Designing a minibinder for a Pirellulaceae RNA polymerase sigma factor

The target is an RNA polymerase sigma factor from Pirellulaceae, or possibly one domain of it: MNDAPTNQSTNSCLLREHGQSVWNVIVRLLGDDGHDAADCFQQTYLQYAAQADKKSPVRNPNALLKKIAAARAIDLVRRRIRERGRTTVAEPDSMPAQRSFNPEAVLAEEELREALRFALIEIPPDQATAFVLTAIEEVSHEDAASVLGVTVNHLGVLLFRARKVLQTKLSVFAPEGRAK

The starting binder is: MSARRRRLLREARERYERGEDPFAVPSLVELIYMFWIEGEPADAGVYARLRAAMRDRDPDAFLAALAED

Computed backbone of the complex, before any changes:
């Protein structure tokens, strides 16, 4: 225990310890490490510090930081897509009606990543955050439920719902050409 | 094991034999899609082992998990 009576040096140490994992959450969701990623990281820290001012200690700082980062990054992705939608966009009817029969029809990683981002903003934020925390960031179900303020059983329901929506939204990537 | 998974295993193994990073193929988003989103219940264990191997930077464990039935 090397904390001073204030929490300022403790919060800086925790961010240094967890900063890379928080940064990785943000960059994965945004798809870039530019100005928006840096701003999102800074805002994650500010929100964490405000929550840590409560009298109760944070049991799992890494899980809480990842939860804040995921929620903020998902919101930022949603805003980016709204702004892109206000400009000229490629119409869906300009896409091929059928999958290309290229043996390398495993779509480019970039296409799958972007489709996942689009799908994430179409599900409720708590379901999207639950998915990011568990499936992507490997936060335990117990810790994810705790930082989301739900029971472990309820987290399971959130993940089941998220998985169903993602399966539907990403069906074009299914190797069997599953019916839509 | 699907043809897609079998191909990705070959590519990862070939990269490793060339001294390249096997964790670059398949990418994380491809693993999430294949094993978490579209996976069968048995694939949940495979996914967990793949992620542990990536976290531990253990290419032998990664290739072994990718090869599981």
């Amino acid at each position: 225990m090397n904390d001073a009576p204030t929490n300022q040096s403790t919060n800086s140490c925790l961010l240094r310890e967890h900063g890379q994992s928080v940064w990785n959450v943000i960059v994965r969701l945004l798809g870039d490490d530019g100005h928006d990623a840096a701003d999102c990281f800074q805002q994650t820290y500010l929100q964490y510090a405000a929550q840590a001012d409560k009298k109760s200690p944070v049991r799992n700082p890494n899980a809480l930081l990842k939860k804040i980062a995921a929620a903020r990054a998902i919101d930022l992705v949603r805003r980016r897509i709204r702004e892109r939608g206000r400009t000229t966009v490629a119409e869906p009817d300009s896409m091929p009606a059928q999958r290309s029969f290229n043996p390398e029809a495993v779509l480019a990683e970039e296409e799958l990543r972007e489709a996942l981002r689009f799908a994430l903003i179409e599900i409720p934020p708590d379901q999207a955050t639950a998915f990011v925390l568990t499936a992507i960031e490997e936060v335990s179900h117990e810790d994810a439920a705790s930082v989301l303020g739900v029971t472990v059983n309820h987290l399971g329901v959130l993940l089941f719902r998220a998985r169903k929506v993602l399966q539907t939204k990403l069906s074009v990537f299914a190797p069997e050409g599953r019916a839509k | 094991m699907s043809a897609r998974r079998r191909r990705l295993l070959r590519e990862a193994r070939e990269r490793y034999e060339r001294g390249e990073d096997p964790f670059a193929v398949p990418s994380l988003v491809e693993l999430i899609y294949m094993f978490w989103i579209e996976g069968e219940p048995a694939d949940a264990g495979v996914y967990a082992r793949l992620r542990a191997a990536m976290r531990d930077r253990d290419p032998d464990a990664f290739l072994a998990a990718l090869a599981e039935d």

All structures and binding outcomes here are computed, and none has been measured.

How does V29I/A44Q compare with the starting binder, which serves as the reference until a mutant outranks it? V29, in the binder's second helix, rests against target L112 and R113, while A44, in its third, has no lasting contact.

Result: The mutant ranks about level, so the reference stays. I29 keeps L112 but loses R113, and Q44 only grazes target R163. The larger side chains seem to add little.

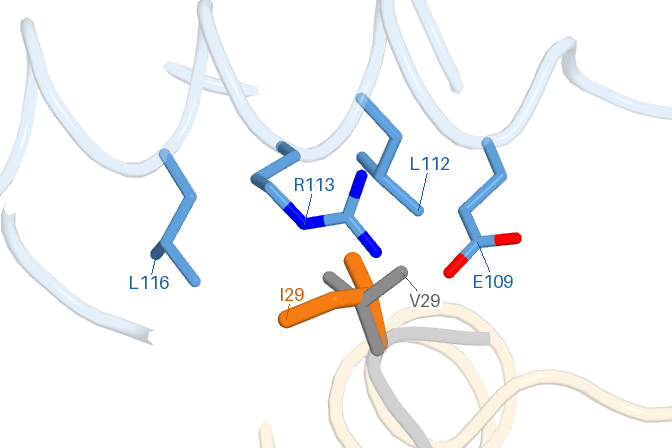
V29I near target E109, L112, R113 and L116, with the old side chain gray, the new one orange and target residues blue. Here and below, any dashes link polar atoms that lie close in one sampled model; a bond that most other predictions lack is treated as absent in the text.

What does I37D/Y47M do? Binder I37, in the second helix, lies against target L166 and Q167, and its backbone hydrogen-bonds to Q167. Binder Y47, in the third helix, hydrogen-bonds to the backbone of target A135.

Result: It scores far below the reference, with no reliable bound structure. Aspartate brings a charge to a greasy site and methionine lacks tyrosine's hydroxyl, so either could be responsible.

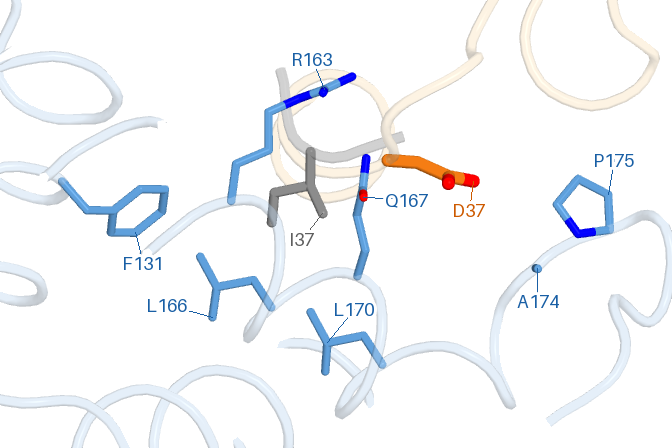
I37D laid onto the reference pose, near target F131, L166, Q167 and L170.

How does W36Y/E38Q fare? In the binder's second helix, W36 nestles among target F131, A135, L159 and R163, and E38 forms a salt bridge with target R178.

Result: This mutant is predicted to bind more weakly. Y36 retains most of tryptophan's contacts, including the backbone hydrogen bond to R163, but no longer reaches L159. Neutral Q38 gives up the salt bridge and just brushes target Q167. The smaller ring, the missing charge or both may account for the drop.

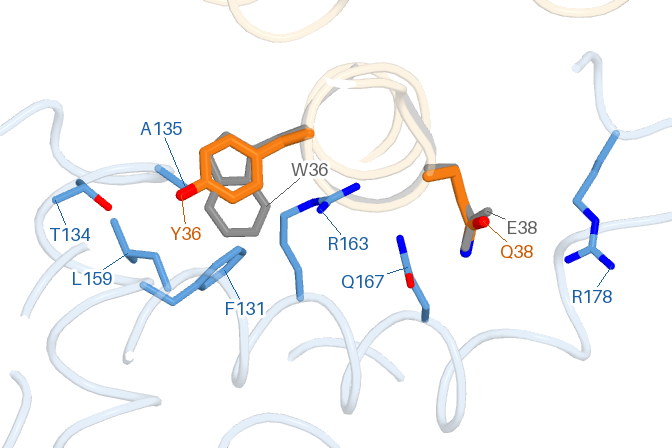
W36Y/E38Q near target F131, A135, L159, R163, Q167 and R178.

What happens with R7K/I37A? R7, in the binder's first helix, only skims target P103, E104 and V106, whereas binder I37 sits against target L166 and Q167.

Result: The mutant ranks far lower and cannot be placed on the target with confidence. Lysine preserves the charge at a marginal contact, so the hydrophobic bulk lost at position 37 is the likelier cause, though it is not tested alone.

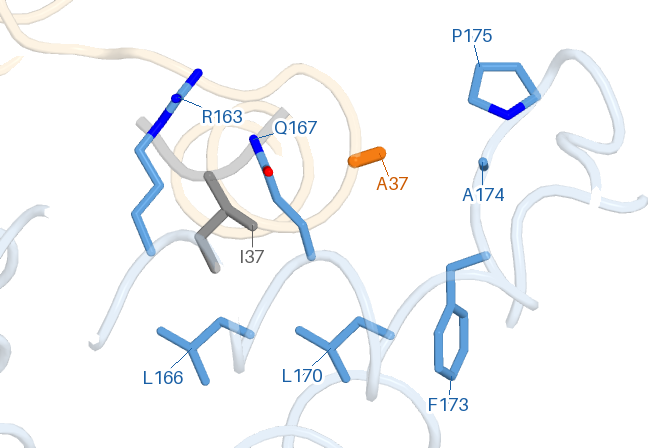
I37A laid onto the reference pose, near target L166, Q167 and L170.

Where does Y33A/I37Q rank? Y33, in the binder's second helix, touches target L112, L170 and F173 and hydrogen-bonds to the target backbone at L170 and A174. Binder I37, a turn away, covers target L166 and Q167.

Result: It falls far below the reference, and no dependable pose emerges. Removing the ring and making its neighbor polar probably leaves this hydrophobic stretch of the target poorly covered.

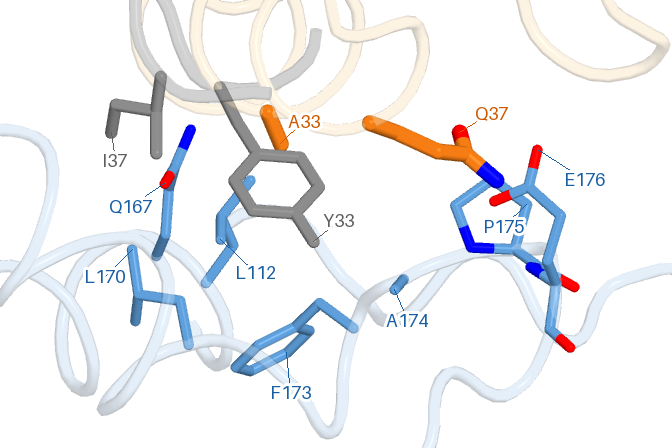
Y33A/I37Q laid onto the reference pose, near target L112, Q167, L170 and F173.

What is the effect of V46I/M54R? Both residues belong to the binder's third helix, and neither is in steady touch with the target.

Result: The mutant scores above the reference and replaces it, so both mutations are carried forward. I46 and R54 also stay off the target, and contacts do not explain the gain. An effect on the binder's own fold or surface charge is possible.

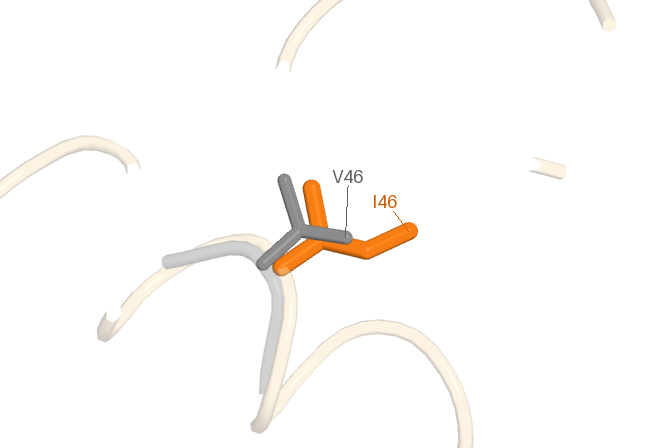
V46I, with no target residue close enough to be drawn.

How does R4A/V29I compare? R4, in the binder's first helix, hydrogen-bonds to the backbone of target F173 and leans on P175. Binder V29 now touches target E109, L112 and R113.

Result: Predicted binding is much weaker, and the binder settles in a different position. A4 loses the hydrogen bond and hardly reaches P175, I29 keeps only L112, and binder I37 parts from target F131. V29I was tolerated earlier, which casts suspicion on R4A, but its partner mutation and the reference were different then.

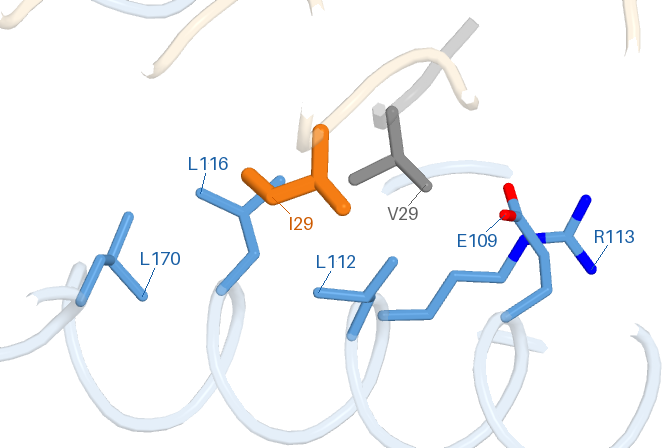
V29I near target E109, L112, R113 and L116.

What comes of E40D/A44Q? E40, in a binder loop, makes glancing contact with target K180, and binder A44 has no regular partner on the target.

Result: The ranking is essentially unchanged, and neither mutation is kept. D40 grazes target R163 instead, while Q44 finds no lasting contact. Binder V29 loses target E109 and binder Y33 loses its hydrogen bond to target L170, apparently at little net cost.

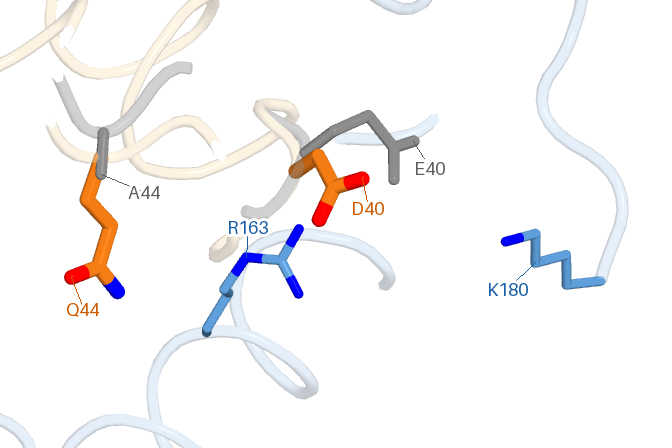
E40D/A44Q near target R163 and K180.

How does Y47S/R55P fare? In the binder's third helix, Y47 hydrogen-bonds to the backbone of target A135, and R55 forms a salt bridge with target E138.

Result: This mutant ranks far lower, with no trustworthy model of the complex. Serine is probably too short to reach A135, while proline removes the charge and tends to break helices. Their shares of the loss cannot be separated.

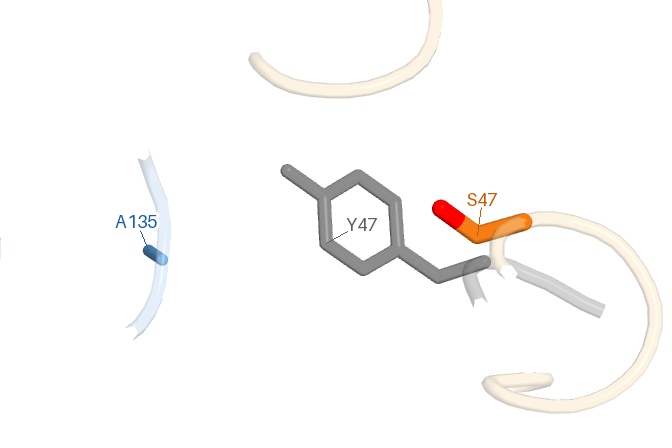
Y47S laid onto the reference pose, near target A135.

What does E30W/Y33I do? E30, in the binder's second helix, lightly touches target L112. Binder Y33 spans target L112, L170 and F173 and hydrogen-bonds to the nearby target backbone.

Result: It scores far below the reference, and its placement is uncertain. Isoleucine is hydrophobic but offers neither tyrosine's ring nor its hydroxyl, and the bulky tryptophan may also crowd the edge of the site.

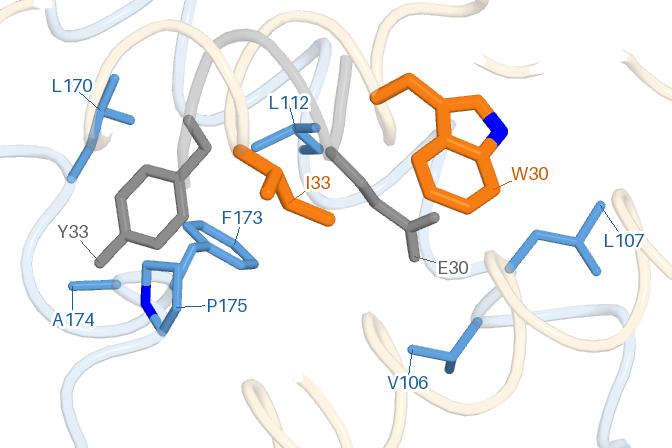
E30W/Y33I near target L107, L112, L170 and F173.

Where does V25P/E38L rank? V25 lies in a binder loop without consistent target contact, and binder E38 pairs with target R178.

Result: The mutant ranks much lower and yields no convincing pose. Both mutants that remove the charge at position 38 lose ground, which fits a useful salt bridge, but proline could also distort the loop leading into the second helix.

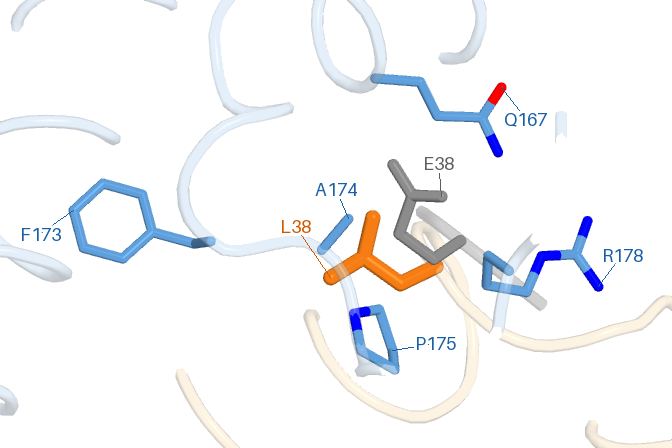
E38L near target Q167, F173, P175 and R178.

What happens with I32V/Y33F? I32, in the binder's second helix, presses against target F131 and I136. Beside it, binder Y33 combines ring contacts with hydrogen bonds to the target backbone at L170 and A174.

Result: Although each side chain loses just one heavy atom, the mutant scores far below the reference and has no reliable pose. Phenylalanine lacks the hydroxyl for those bonds, and valine may leave a gap. The fit here seems exacting, though neither mutation is isolated.

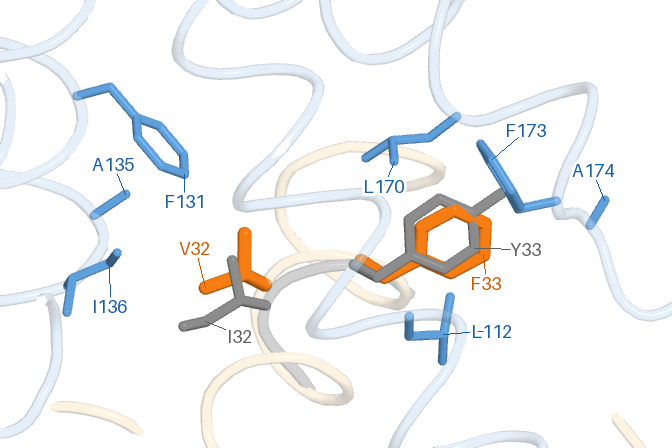
I32V/Y33F near target F131, I136, L170 and A174.

What is the effect of P26I/A44Q? Neither P26, in the binder loop before the second helix, nor A44, in the third helix, holds a contact with the target.

Result: The mutant ranks higher and becomes the reference, with both mutations retained. Neither new residue engages the target steadily. Nearby, binder E30 settles against target L112, while binder S27 loses a hydrogen bond to target E109 and binder V29 loses touch with E109. Earlier mutants containing A44Q ranked level, so a loop adjustment from P26I is a plausible but unproven explanation.

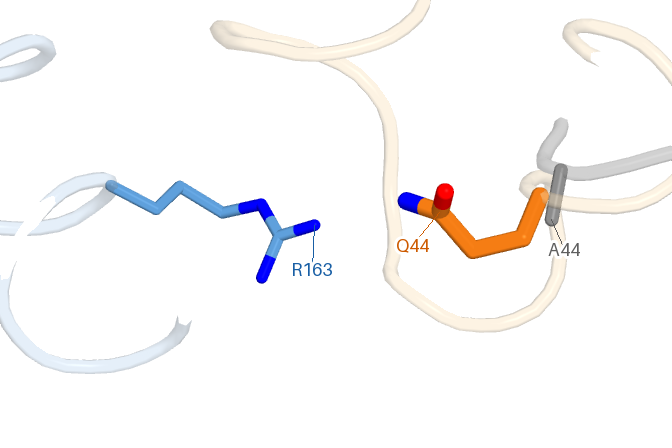
A44Q near target R163.

How does I37M/R51P compare? Binder I37 contacts target F131, L166 and Q167. R51, in the binder's third helix, hydrogen-bonds to the target backbone at A135 and I136 and forms a salt bridge with target E138.

Result: It scores far below the reference, and the complex cannot be modelled with confidence. Proline cannot make arginine's bonds and may kink the helix, so this says little about whether methionine alone would suit position 37.

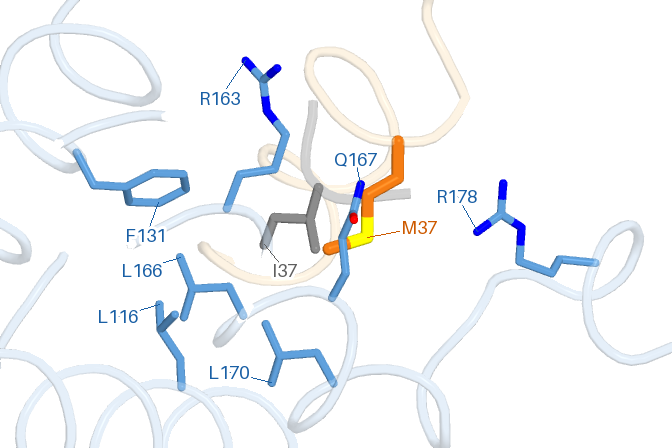
I37M near target F131, L166, Q167 and L170.

What comes of V29I/A42D? Binder V29 now rests only on target L112, and A42, in a binder loop, has no stable target contact.

Result: The mutant is predicted to bind much more weakly, and the binder shifts. I29 touches L112 and adds target L116, while D42 stays clear. Binder Y33 leaves L112 and loses its hydrogen bonds to target L170 and A174, instead bonding to the backbone of Q167 and touching S171 and A174. This displacement may explain the drop, but either mutation could cause it.

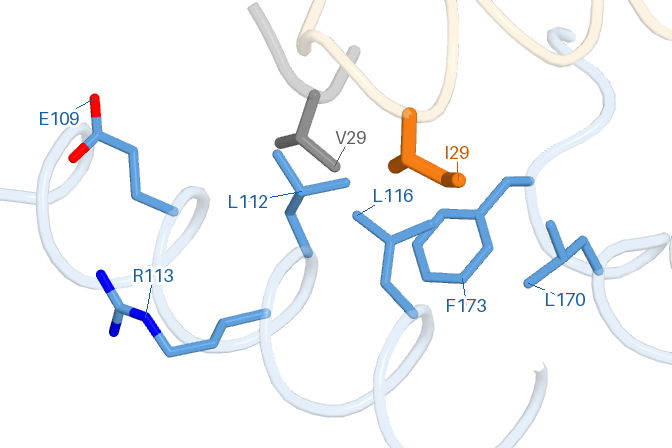
V29I near target L112, L116, L170 and F173.

How does S27R/E30M fare? S27, in the binder loop before the second helix, lies against target E109, and binder E30 against target L112.

Result: The mutant ranks far lower, with no credible pose. Arginine might be expected to suit glutamate, and methionine leucine, so the contacts offer no clear explanation. Arginine may simply be too large for this spot.

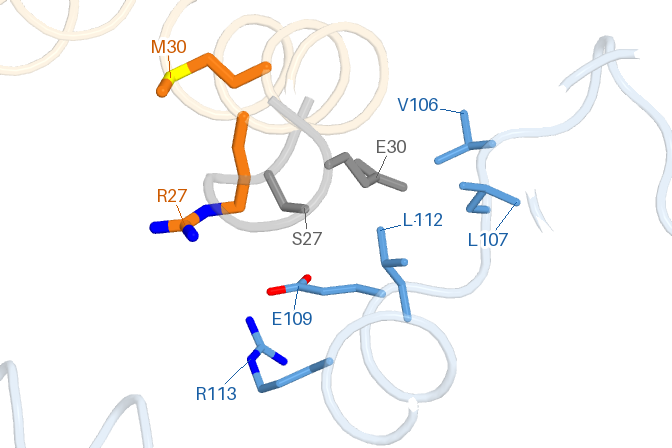
S27R/E30M laid onto the reference pose, near target L107, E109, L112 and R113.

The best design overall carries P26I/A44Q/V46I/M54R, ranks above the start and has a confidently predicted interface: MSARRRRLLREARERYERGEDPFAVISLVELIYMFWIEGEPADQGIYARLRAARRDRDPDAFLAALAED

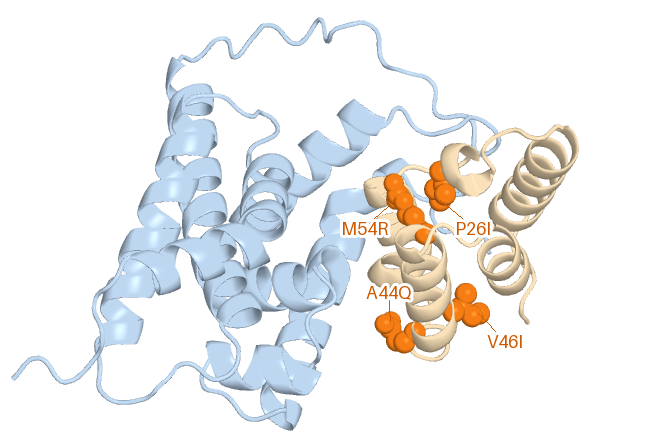
The final complex, with the target pale blue, the binder pale orange and side chains that differ from the start as orange spheres.

What does this target want from a binder? The predictions favor a closely fitted hydrophobic face on the binder's second helix. That means isoleucine at 32 against target F131 and I136, tryptophan at 36 reaching target L159, and isoleucine at 37 against target F131, L166 and Q167. At 33 they favor tyrosine, whose ring meets target L112, L170 and F173 and whose hydroxyl can bond to the target backbone. Valine suffices at 29, where no isoleucine mutant ranks higher.

Around this core, the predictions favor long side chains that reach polar partners: binder R4 for the backbone of target F173, binder Y47 for that of target A135, and binder R51 and R55 for target E138. Binder S27 and E30 are best left in place. So is binder E38, although its salt bridge is not among the final design's contacts.

The predictions argue against smaller or more polar core residues and against prolines in the third helix. Because every mutation came paired, these preferences remain inferences. Both gains came from leaving the contacting residues intact and changing positions with no steady hold on the target, though other mutants involving such positions ranked level or far lower.